# Replacements in a nanobody against a PqqA binding protein

The target was the PqqA binding protein from Pseudomonadota.

Target sequence: MGEPRRVAFDHSVPLSIAKYFRFQWEPAQNCHVLLYPEGMVKLPGSAGEIMKRVDGTKSLDSIVEALQSAFPEAPDLRADVVDFLEVAHGNGWIRPANAQ

Starting nanobody, numbered sequentially along the chain: QVQLVESGGGLVQAGGSLRLSCAASGFLFSIATIAWFRRAPGKEREFVAAIKWPGDITYYTDSVKGRFTISRDHAKNTVSLQMNSLRPEDTAVYYCARYPLRARSVDESDVAYWGQGTRVTVSA

Folding the sequences together gives this model.
Amino acid sequence: MGEPRRVAFDHSVPLSIAKYFRFQWEPAQNCHVLLYPEGMVKLPGSAGEIMKRVDGTKSLDSIVEALQSAFPEAPDLRADVVDFLEVAHGNGWIRPANAQ
Amino acid sequence: QVQLVESGGGLVQAGGSLRLSCAASGFLFSIATIAWFRRAPGKEREFVAAIKWPGDITYYTDSVKGRFTISRDHAKNTVSLQMNSLRPEDTAVYYCARYPLRARSVDESDVAYWGQGTRVTVSA
Repeated sequence: MGEPRRVAFDHSVPLSIAKYFRFQWEPAQNCHVLLYPEGMVKLPGSAGEIMKRVDGTKSLDSIVEALQSAFPEAPDLRADVVDFLEVAHGNGWIRPANAQ
Repeated sequence: QVQLVESGGGLVQAGGSLRLSCAASGFLFSIATIAWFRRAPGKEREFVAAIKWPGDITYYTDSVKGRFTISRDHAKNTVSLQMNSLRPEDTAVYYCARYPLRARSVDESDVAYWGQGTRVTVSA
């Protein structure tokens, strides 16, 4: 397998959830999920909170700002959010909003 | 600020059971990869078990498979290690370890945060 691109994505471009997945609250799991035809990815707690802001209008930087406002007591939140969104991008769960 | 606190260690007879718990704070603990390591007297610290998101997929070192079970309670922000059929060679200080989300292995060098450890002694 070839090495993936080193530049994950431009942090200033709005992010959306990839069309293959449906993001929703799942009462049976008591958490948010990403649904796809063969299964689901559970997004418990703060993972769900990050993905709620991946709405096609906010860049990574804007998502961090929104989360800092919502969780003002959380230390080092930016590093965690960046880490999460890079993992999500590498898994194909999110895409830049301009990708038709 | 990120804290990992182990509990549940103690003295137990061979063949017995113990349940260790790791409690943690932090924004992303609910999805962090968490592992247990152990250090026996005079030996290097070694990997025991890990639980990884997504899917809460578990990994075990061969010597504990079938005897130890790692699990996560997302509501309580705890990770537990149920240790059954304990043997004297399981005697060690057990450490909870948290990895960055981007970590691709459970190698000790990739651990971001360590707990203080809890002592388990298994008598013959």

Every structure and every effect on binding described here was a computed prediction, and none was measured.

Mutant 1. Changing the nanobody's phenylalanine 27 to threonine and leucine 101 to asparagine seemed, in the prediction, to hurt binding badly. Phe27 in CDR1 had nestled among the target's Ser46, Ile50, Phe71 and Leu77, while Leu101 in CDR3 had rested against its Asp83 and Phe84. The mutant could not be placed reliably, plausibly because small polar side chains replaced that nonpolar surface poorly. The starting sequence remained the working design.

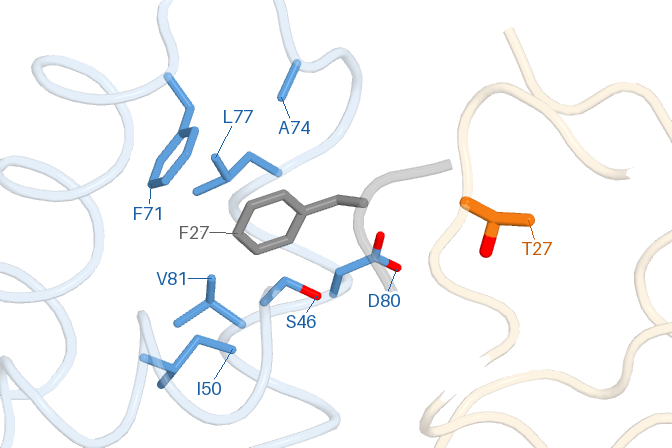
Phenylalanine 27 to threonine, laid onto the earlier pose, with the old side chain gray, the new one orange and target residues, including Ile50, Phe71 and Leu77, blue. Only one of the repeated predictions is pictured each time, with dashes for its possible hydrogen bonds; the text follows the consensus of the predictions, so the two can differ.

Mutant 2. Threonine 33 to proline with arginine 98 to glutamine would, on this prediction, make binding stronger. Position 33 in CDR1 had no stable contact before or after. Arg98 in CDR3 had only grazed the target's Asp80, and Gln98 held no partner. The contacts did not explain the gain, but both replacements entered the working design.

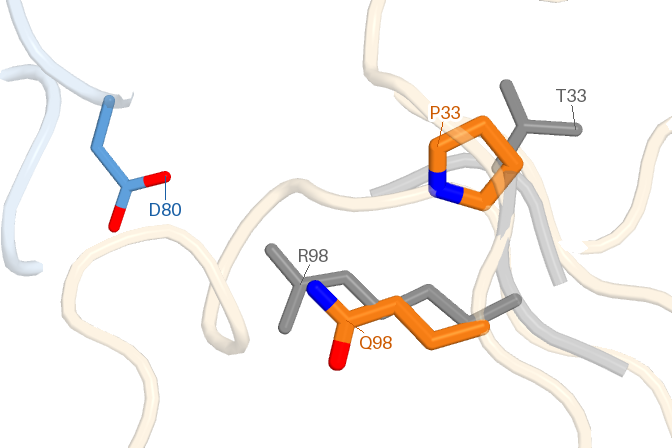
Arginine 98 to glutamine and threonine 33 to proline, with the target's Asp80.

Mutant 3. With glycine 26 to glutamate and phenylalanine 27 to proline, the nanobody was expected to bind far worse. Gly26 in CDR1 had no regular partner, but Phe27 had combined its packing with a backbone hydrogen bond to the target's Ser46. No dependable pose emerged. Proline lacks both the aromatic ring and the backbone NH and may have distorted the loop, though the glutamate could also have contributed.

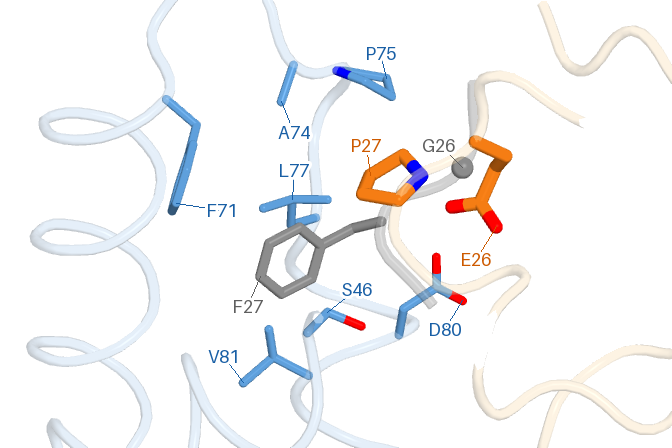
Phenylalanine 27 to proline and glycine 26 to glutamate, with the target's Ser46, Phe71, Leu77 and Asp80.

Mutant 4. Under tryptophan 53 to methionine and leucine 101 to lysine, the modelled interaction was strongly disfavoured. Trp53 in CDR2 had hydrogen bonded to the backbone of the target's Lys42 and lain against Pro44, Phe84 and Trp93. Leu101 had met the target's Asp83, Phe84 and Val87. The mutant's placement was uncertain, and either losing the indole or bringing a charge toward nonpolar residues could have been responsible.

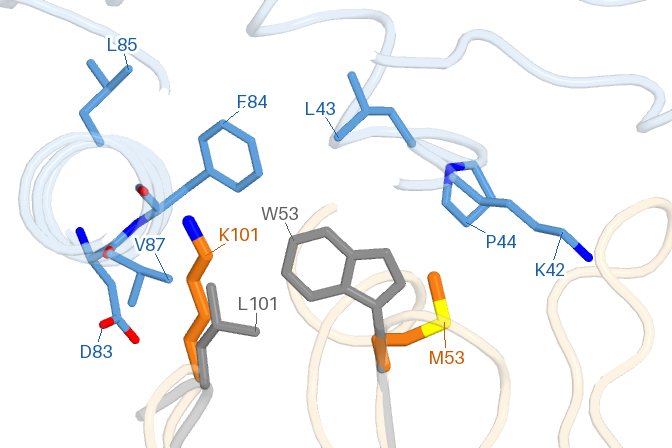
Tryptophan 53 to methionine and leucine 101 to lysine, laid onto the earlier pose, with the target's Lys42, Asp83, Phe84 and Val87.

Mutant 5. For serine 30 to leucine with proline 54 to valine, the predicted call was sharply reduced binding. Ser30 in CDR1 had only brushed the target's Pro44, Gly45 and Ser46, and Pro54 in CDR2 its Val41. Such light contacts did not account for the loss of a credible pose. Crowding by leucine or a changed backbone beside the binder's Trp53 were possibilities.

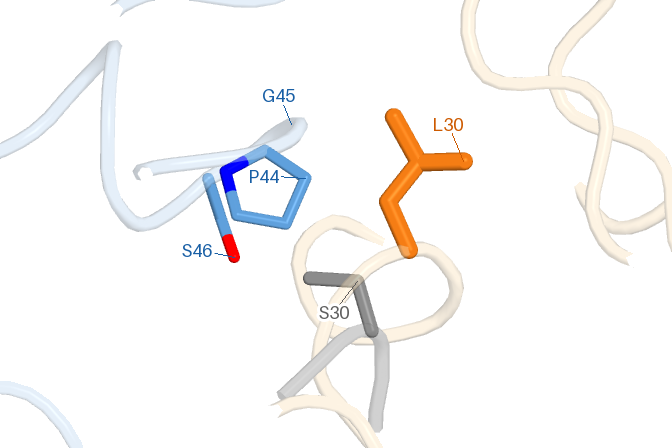
Serine 30 to leucine, with the target's Pro44, Gly45 and Ser46.

Mutant 6. Tryptophan 53 to glycine with alanine 112 to serine gave a predicted looser binder than the working design. Gly53 kept neither the hydrogen bond to the target's Lys42 nor the aromatic packing, the likely cause, since position 112 in CDR3 had no stable contact either way. The binder's framework His74 also left the target's Pro44. New contacts from the binder's Val2 and Leu28, to the target's Asp76 and Asp83 respectively, apparently did not compensate.

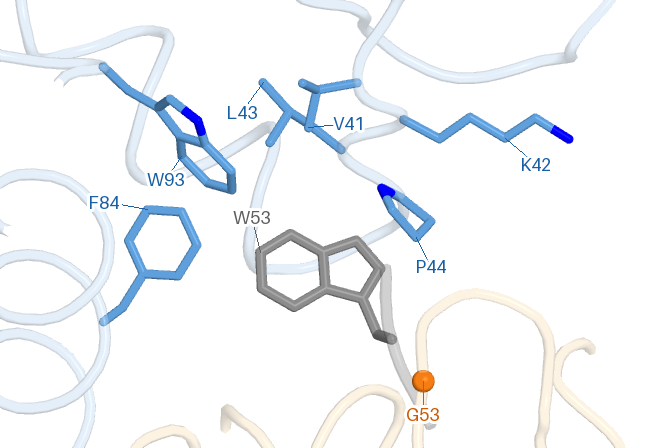
Tryptophan 53 to glycine, with the target's Lys42, Pro44, Phe84 and Trp93.

Mutant 7. Tyrosine 99 to proline seemed not to matter for computed binding. Neither residue at this CDR3 position engaged the target consistently. The binder's Leu28 picked up packing against the target's Ser46, and the binder's Ser30 a hydrogen bond to the target backbone at Pro44, without evident benefit. The replacement was not kept.

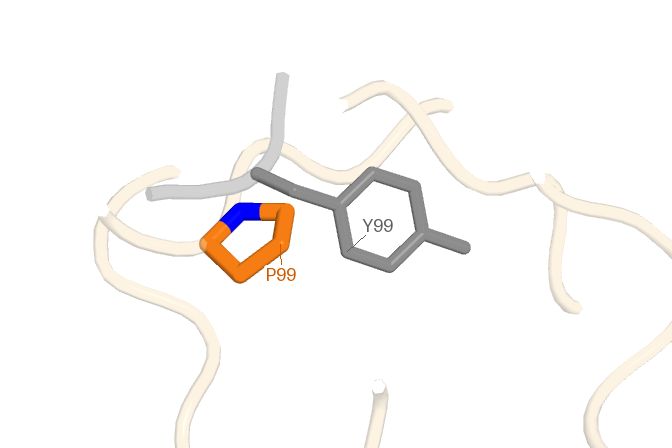
Tyrosine 99 to proline, with no target residue near enough to draw.

Mutant 8. On this prediction, phenylalanine 27 to tyrosine with leucine 28 to threonine would make binding much weaker. Phe27 had occupied a largely nonpolar pocket, and its CDR1 neighbour Leu28 had leaned on the target's Asp80. The mutant found no convincing pose. Burying a hydroxyl may have been costly, but that could not be separated from losing the leucine.

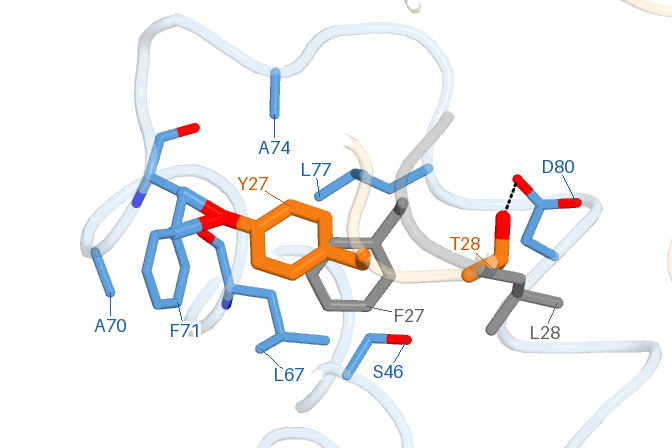
Phenylalanine 27 to tyrosine and leucine 28 to threonine, with the target's Leu67, Phe71, Leu77 and Asp80.

Mutant 9. The mutant carrying phenylalanine 27 to histidine and tryptophan 53 to serine was expected to bind far worse. It gave up both the ring beside the target's Phe71 and Leu77 and the indole beside its Phe84 and Trp93, and could not be positioned with confidence. Smaller, more polar side chains probably suited these hydrophobic surfaces poorly.

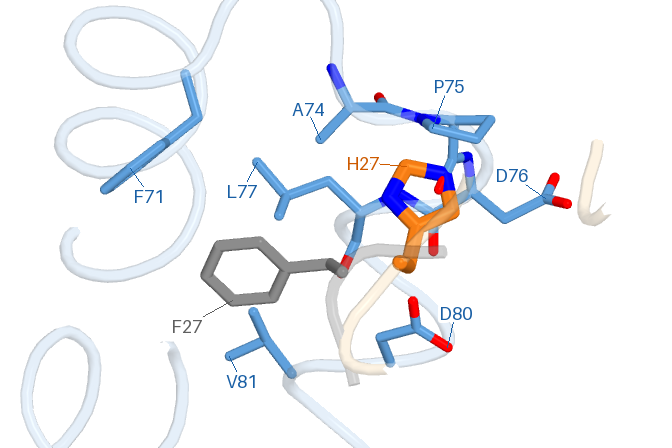
Phenylalanine 27 to histidine, laid onto the earlier pose, with the target's Phe71, Ala74, Leu77 and Asp80.

Mutant 10. Under alanine 112 to serine and tyrosine 113 to arginine, the modelled interaction was favoured. Neither CDR3 position had held a steady contact, and Ser112 still had none, but Arg113 formed a salt bridge with Asp76 in a target loop. The binder's Leu28 also settled against the target's Ser46 and Ile50. The charge pair was a plausible explanation, though the arginine was not tested alone. Both replacements joined the working design.

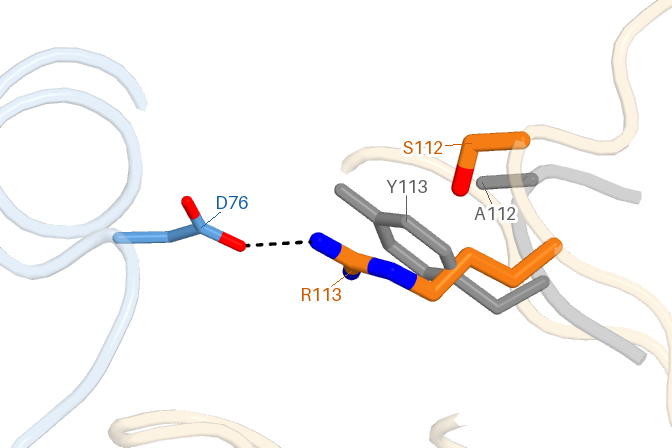
Tyrosine 113 to arginine and alanine 112 to serine, with the target's Asp76.

Mutant 11. For phenylalanine 29 to alanine, the predicted call was enhanced binding. This CDR1 position had no lasting contact with either side chain, and the binder's Leu28 actually lost its packing with the target's Ser46 and Ile50. The contacts left the gain unexplained, although less bulk might have let the loop settle differently. Ala29 was carried forward.

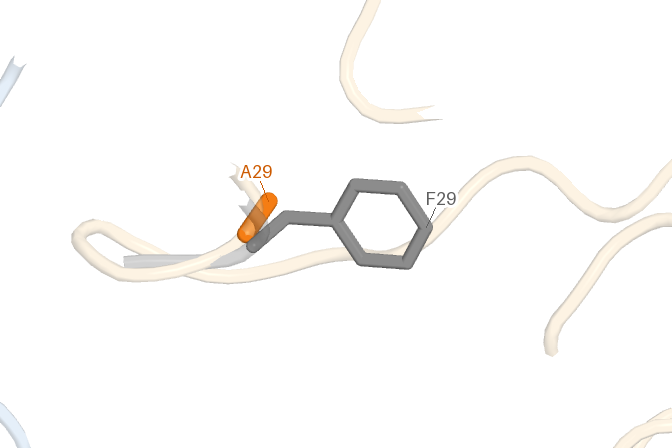
Phenylalanine 29 to alanine, with no target residue near enough to draw.

Mutant 12. Glycine 26 to asparagine with proline 100 to asparagine made the binder neither tighter nor looser in the prediction. Gly26 had skimmed the target's Pro75 and Asp80, and Asn26 hydrogen bonded to that aspartate. Position 100 in CDR3 stayed in marginal contact with the target's Asp83. The new bond may simply have replaced bonds to water, and the working design stood.

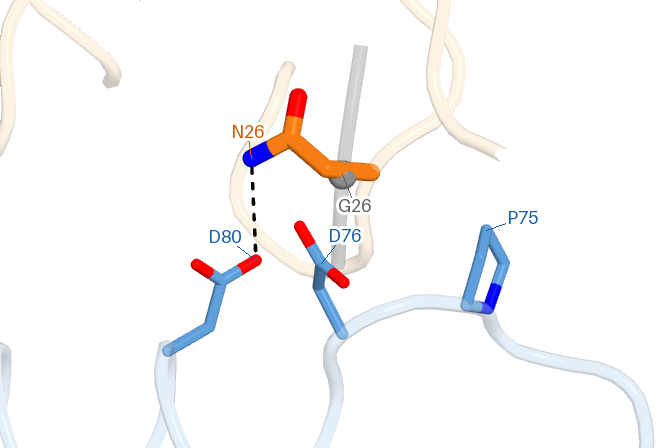
Glycine 26 to asparagine, with the target's Pro75, Asp76 and Asp80.

Mutant 13. Phenylalanine 27 to alanine with arginine 102 to histidine seemed to hurt predicted binding. Ala27 retained the backbone hydrogen bond to the target's Ser46 and touched Asp80, but no longer reached the pocket's hydrophobic lining. In CDR3, His102 hydrogen bonded to the target's Asp83 and met its Arg6, but lacked the arginine's salt bridges with Asp83 and Glu86. Either loss could have mattered, and a new contact from the binder's Tyr59 to the target's Met1 did not rescue the mutant.

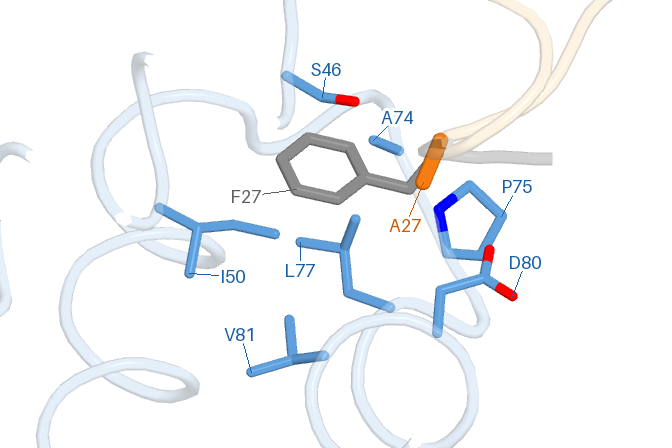
Phenylalanine 27 to alanine, with the target's Ser46, Ile50, Leu77 and Asp80.

Mutant 14. On this prediction, glycine 26 to tyrosine with arginine 113 to histidine would leave binding about the same. Tyr26 lay against the target's Asp80, while His113 lost the salt bridge to its Asp76. The binder's Phe27 also gave up a backbone hydrogen bond to the target's Asp80 and contact with Val81. Either the new packing offset these losses or they counted for little. Neither replacement was kept.

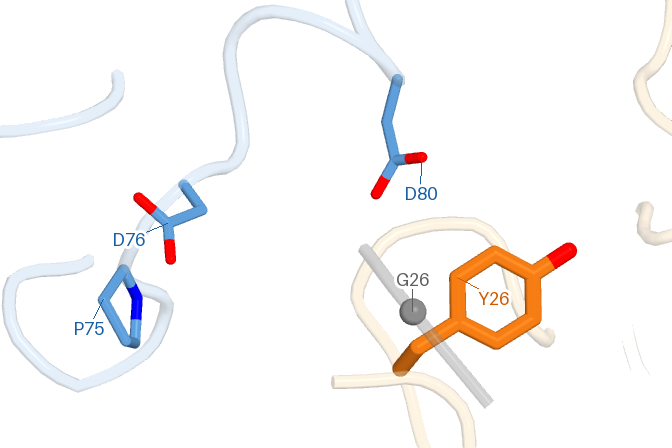
Glycine 26 to tyrosine, with the target's Pro75, Asp76 and Asp80.

Mutant 15. With tryptophan 53 to methionine alone, the nanobody was expected to bind far worse. Trp53 had bonded to the target backbone at Lys42 and fitted against Leu43, Phe84 and Trp93, whereas Met53 merely grazed Lys42 and Leu43. The binder's Phe27 also lost touch with the target's Ala74. This single replacement suggested that hydrophobicity was not enough, and that the indole's broad face, its NH donor or both were needed.

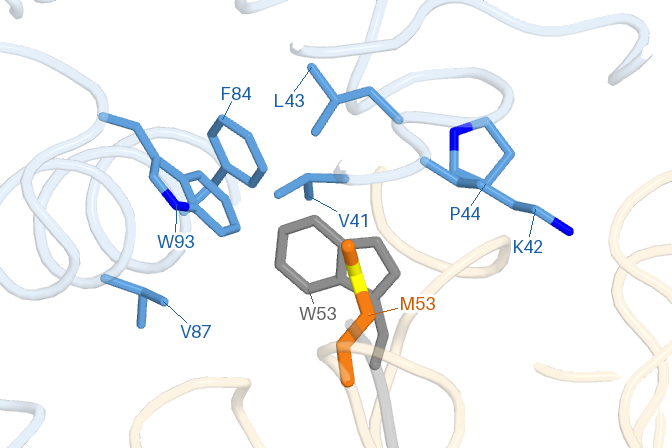
Tryptophan 53 to methionine, with the target's Lys42, Leu43, Phe84 and Trp93.

Mutant 16. Under tryptophan 53 to glutamate, the computed interaction was heavily disfavoured. Glu53 retained none of the indole's contacts, and the binder's Pro54 and His74 came away from the target's Trp93 and Pro44 respectively. A carboxylate presumably had little to offer this aromatic patch and could not donate the hydrogen bond. An added salt bridge from the binder's Arg113 to the target's Asp80 did not make up the difference.

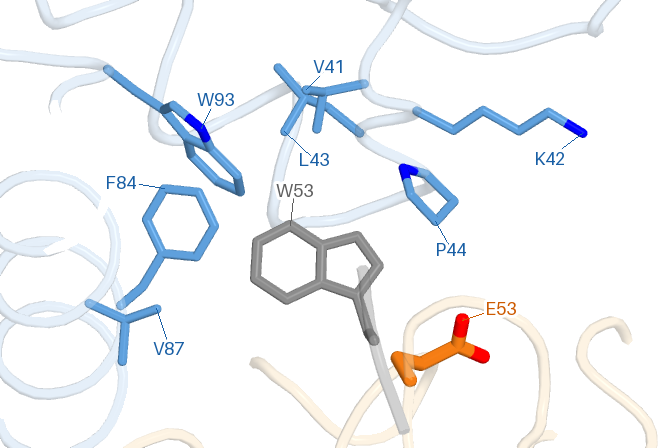
Tryptophan 53 to glutamate, with the target's Lys42, Pro44, Phe84 and Trp93.

Mutant 17. For tryptophan 53 to aspartate with arginine 104 to histidine, the predicted call was greatly reduced binding. Neither new residue held a stable contact. Arg104 in CDR3 had only brushed the target's Glu3 and Arg6, so losing the tryptophan's packing and hydrogen bond was the likelier cause, in line with the single replacements at position 53.

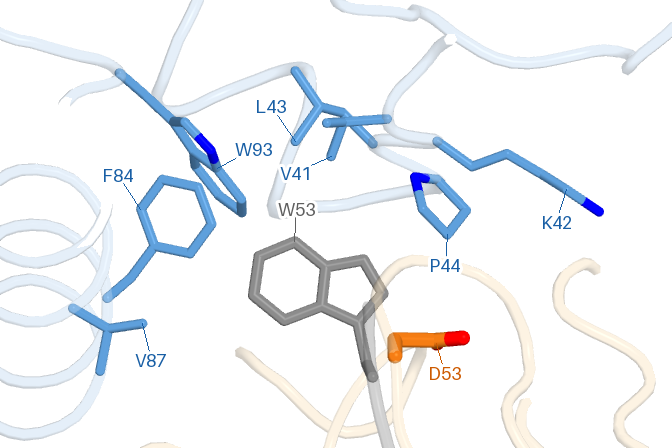
Tryptophan 53 to aspartate, with the target's Lys42, Leu43, Phe84 and Trp93.

The best design overall was mutant 11, which had a confidently modelled interface and was predicted to bind far better than the start. It carried phenylalanine 29 to alanine, threonine 33 to proline, arginine 98 to glutamine, alanine 112 to serine and tyrosine 113 to arginine.

Final sequence: QVQLVESGGGLVQAGGSLRLSCAASGFLASIAPIAWFRRAPGKEREFVAAIKWPGDITYYTDSVKGRFTISRDHAKNTVSLQMNSLRPEDTAVYYCAQYPLRARSVDESDVSRWGQGTRVTVSA

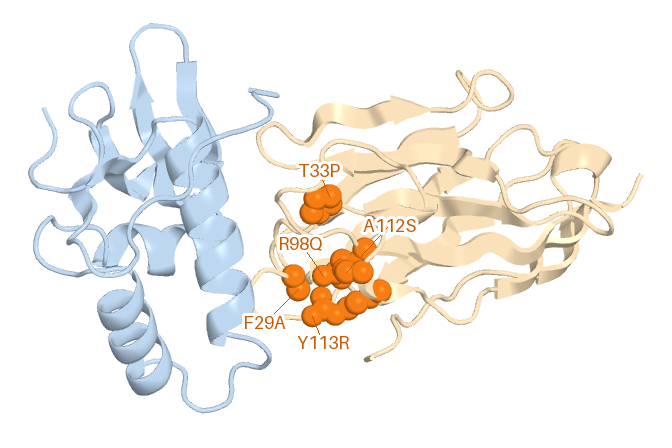
The whole final complex, with the target pale blue, the binder pale orange and the side chains that differ from the start as orange spheres.

The predictions favoured a binder built on aromatic anchors at positions 27 and 53. Phe27 filled the pocket lined by the target's Ile50, Leu67, Phe71, Ala74, Leu77 and Val81. Trp53 covered the target's Leu43, Phe84 and Trp93 while bonding to the Lys42 backbone. Every mutant that replaced either anchor fared worse, though only Trp53 was tested alone. The binder's nonpolar Leu28, Ile31 and Leu101 completed the packing around the target's Phe84.

Around that core, the favoured design met acidic residues with arginine, pairing Arg102 with the target's Asp83 and Glu86, and Arg113 with its Asp76, although the worth of each salt bridge remained uncertain. The predicted gains all came from positions that had made little or no contact, which made those the better places to explore, though mutant 5 showed that they were not always safe. Above all, the predictions argued against shrinking either anchor or making it more polar or charged.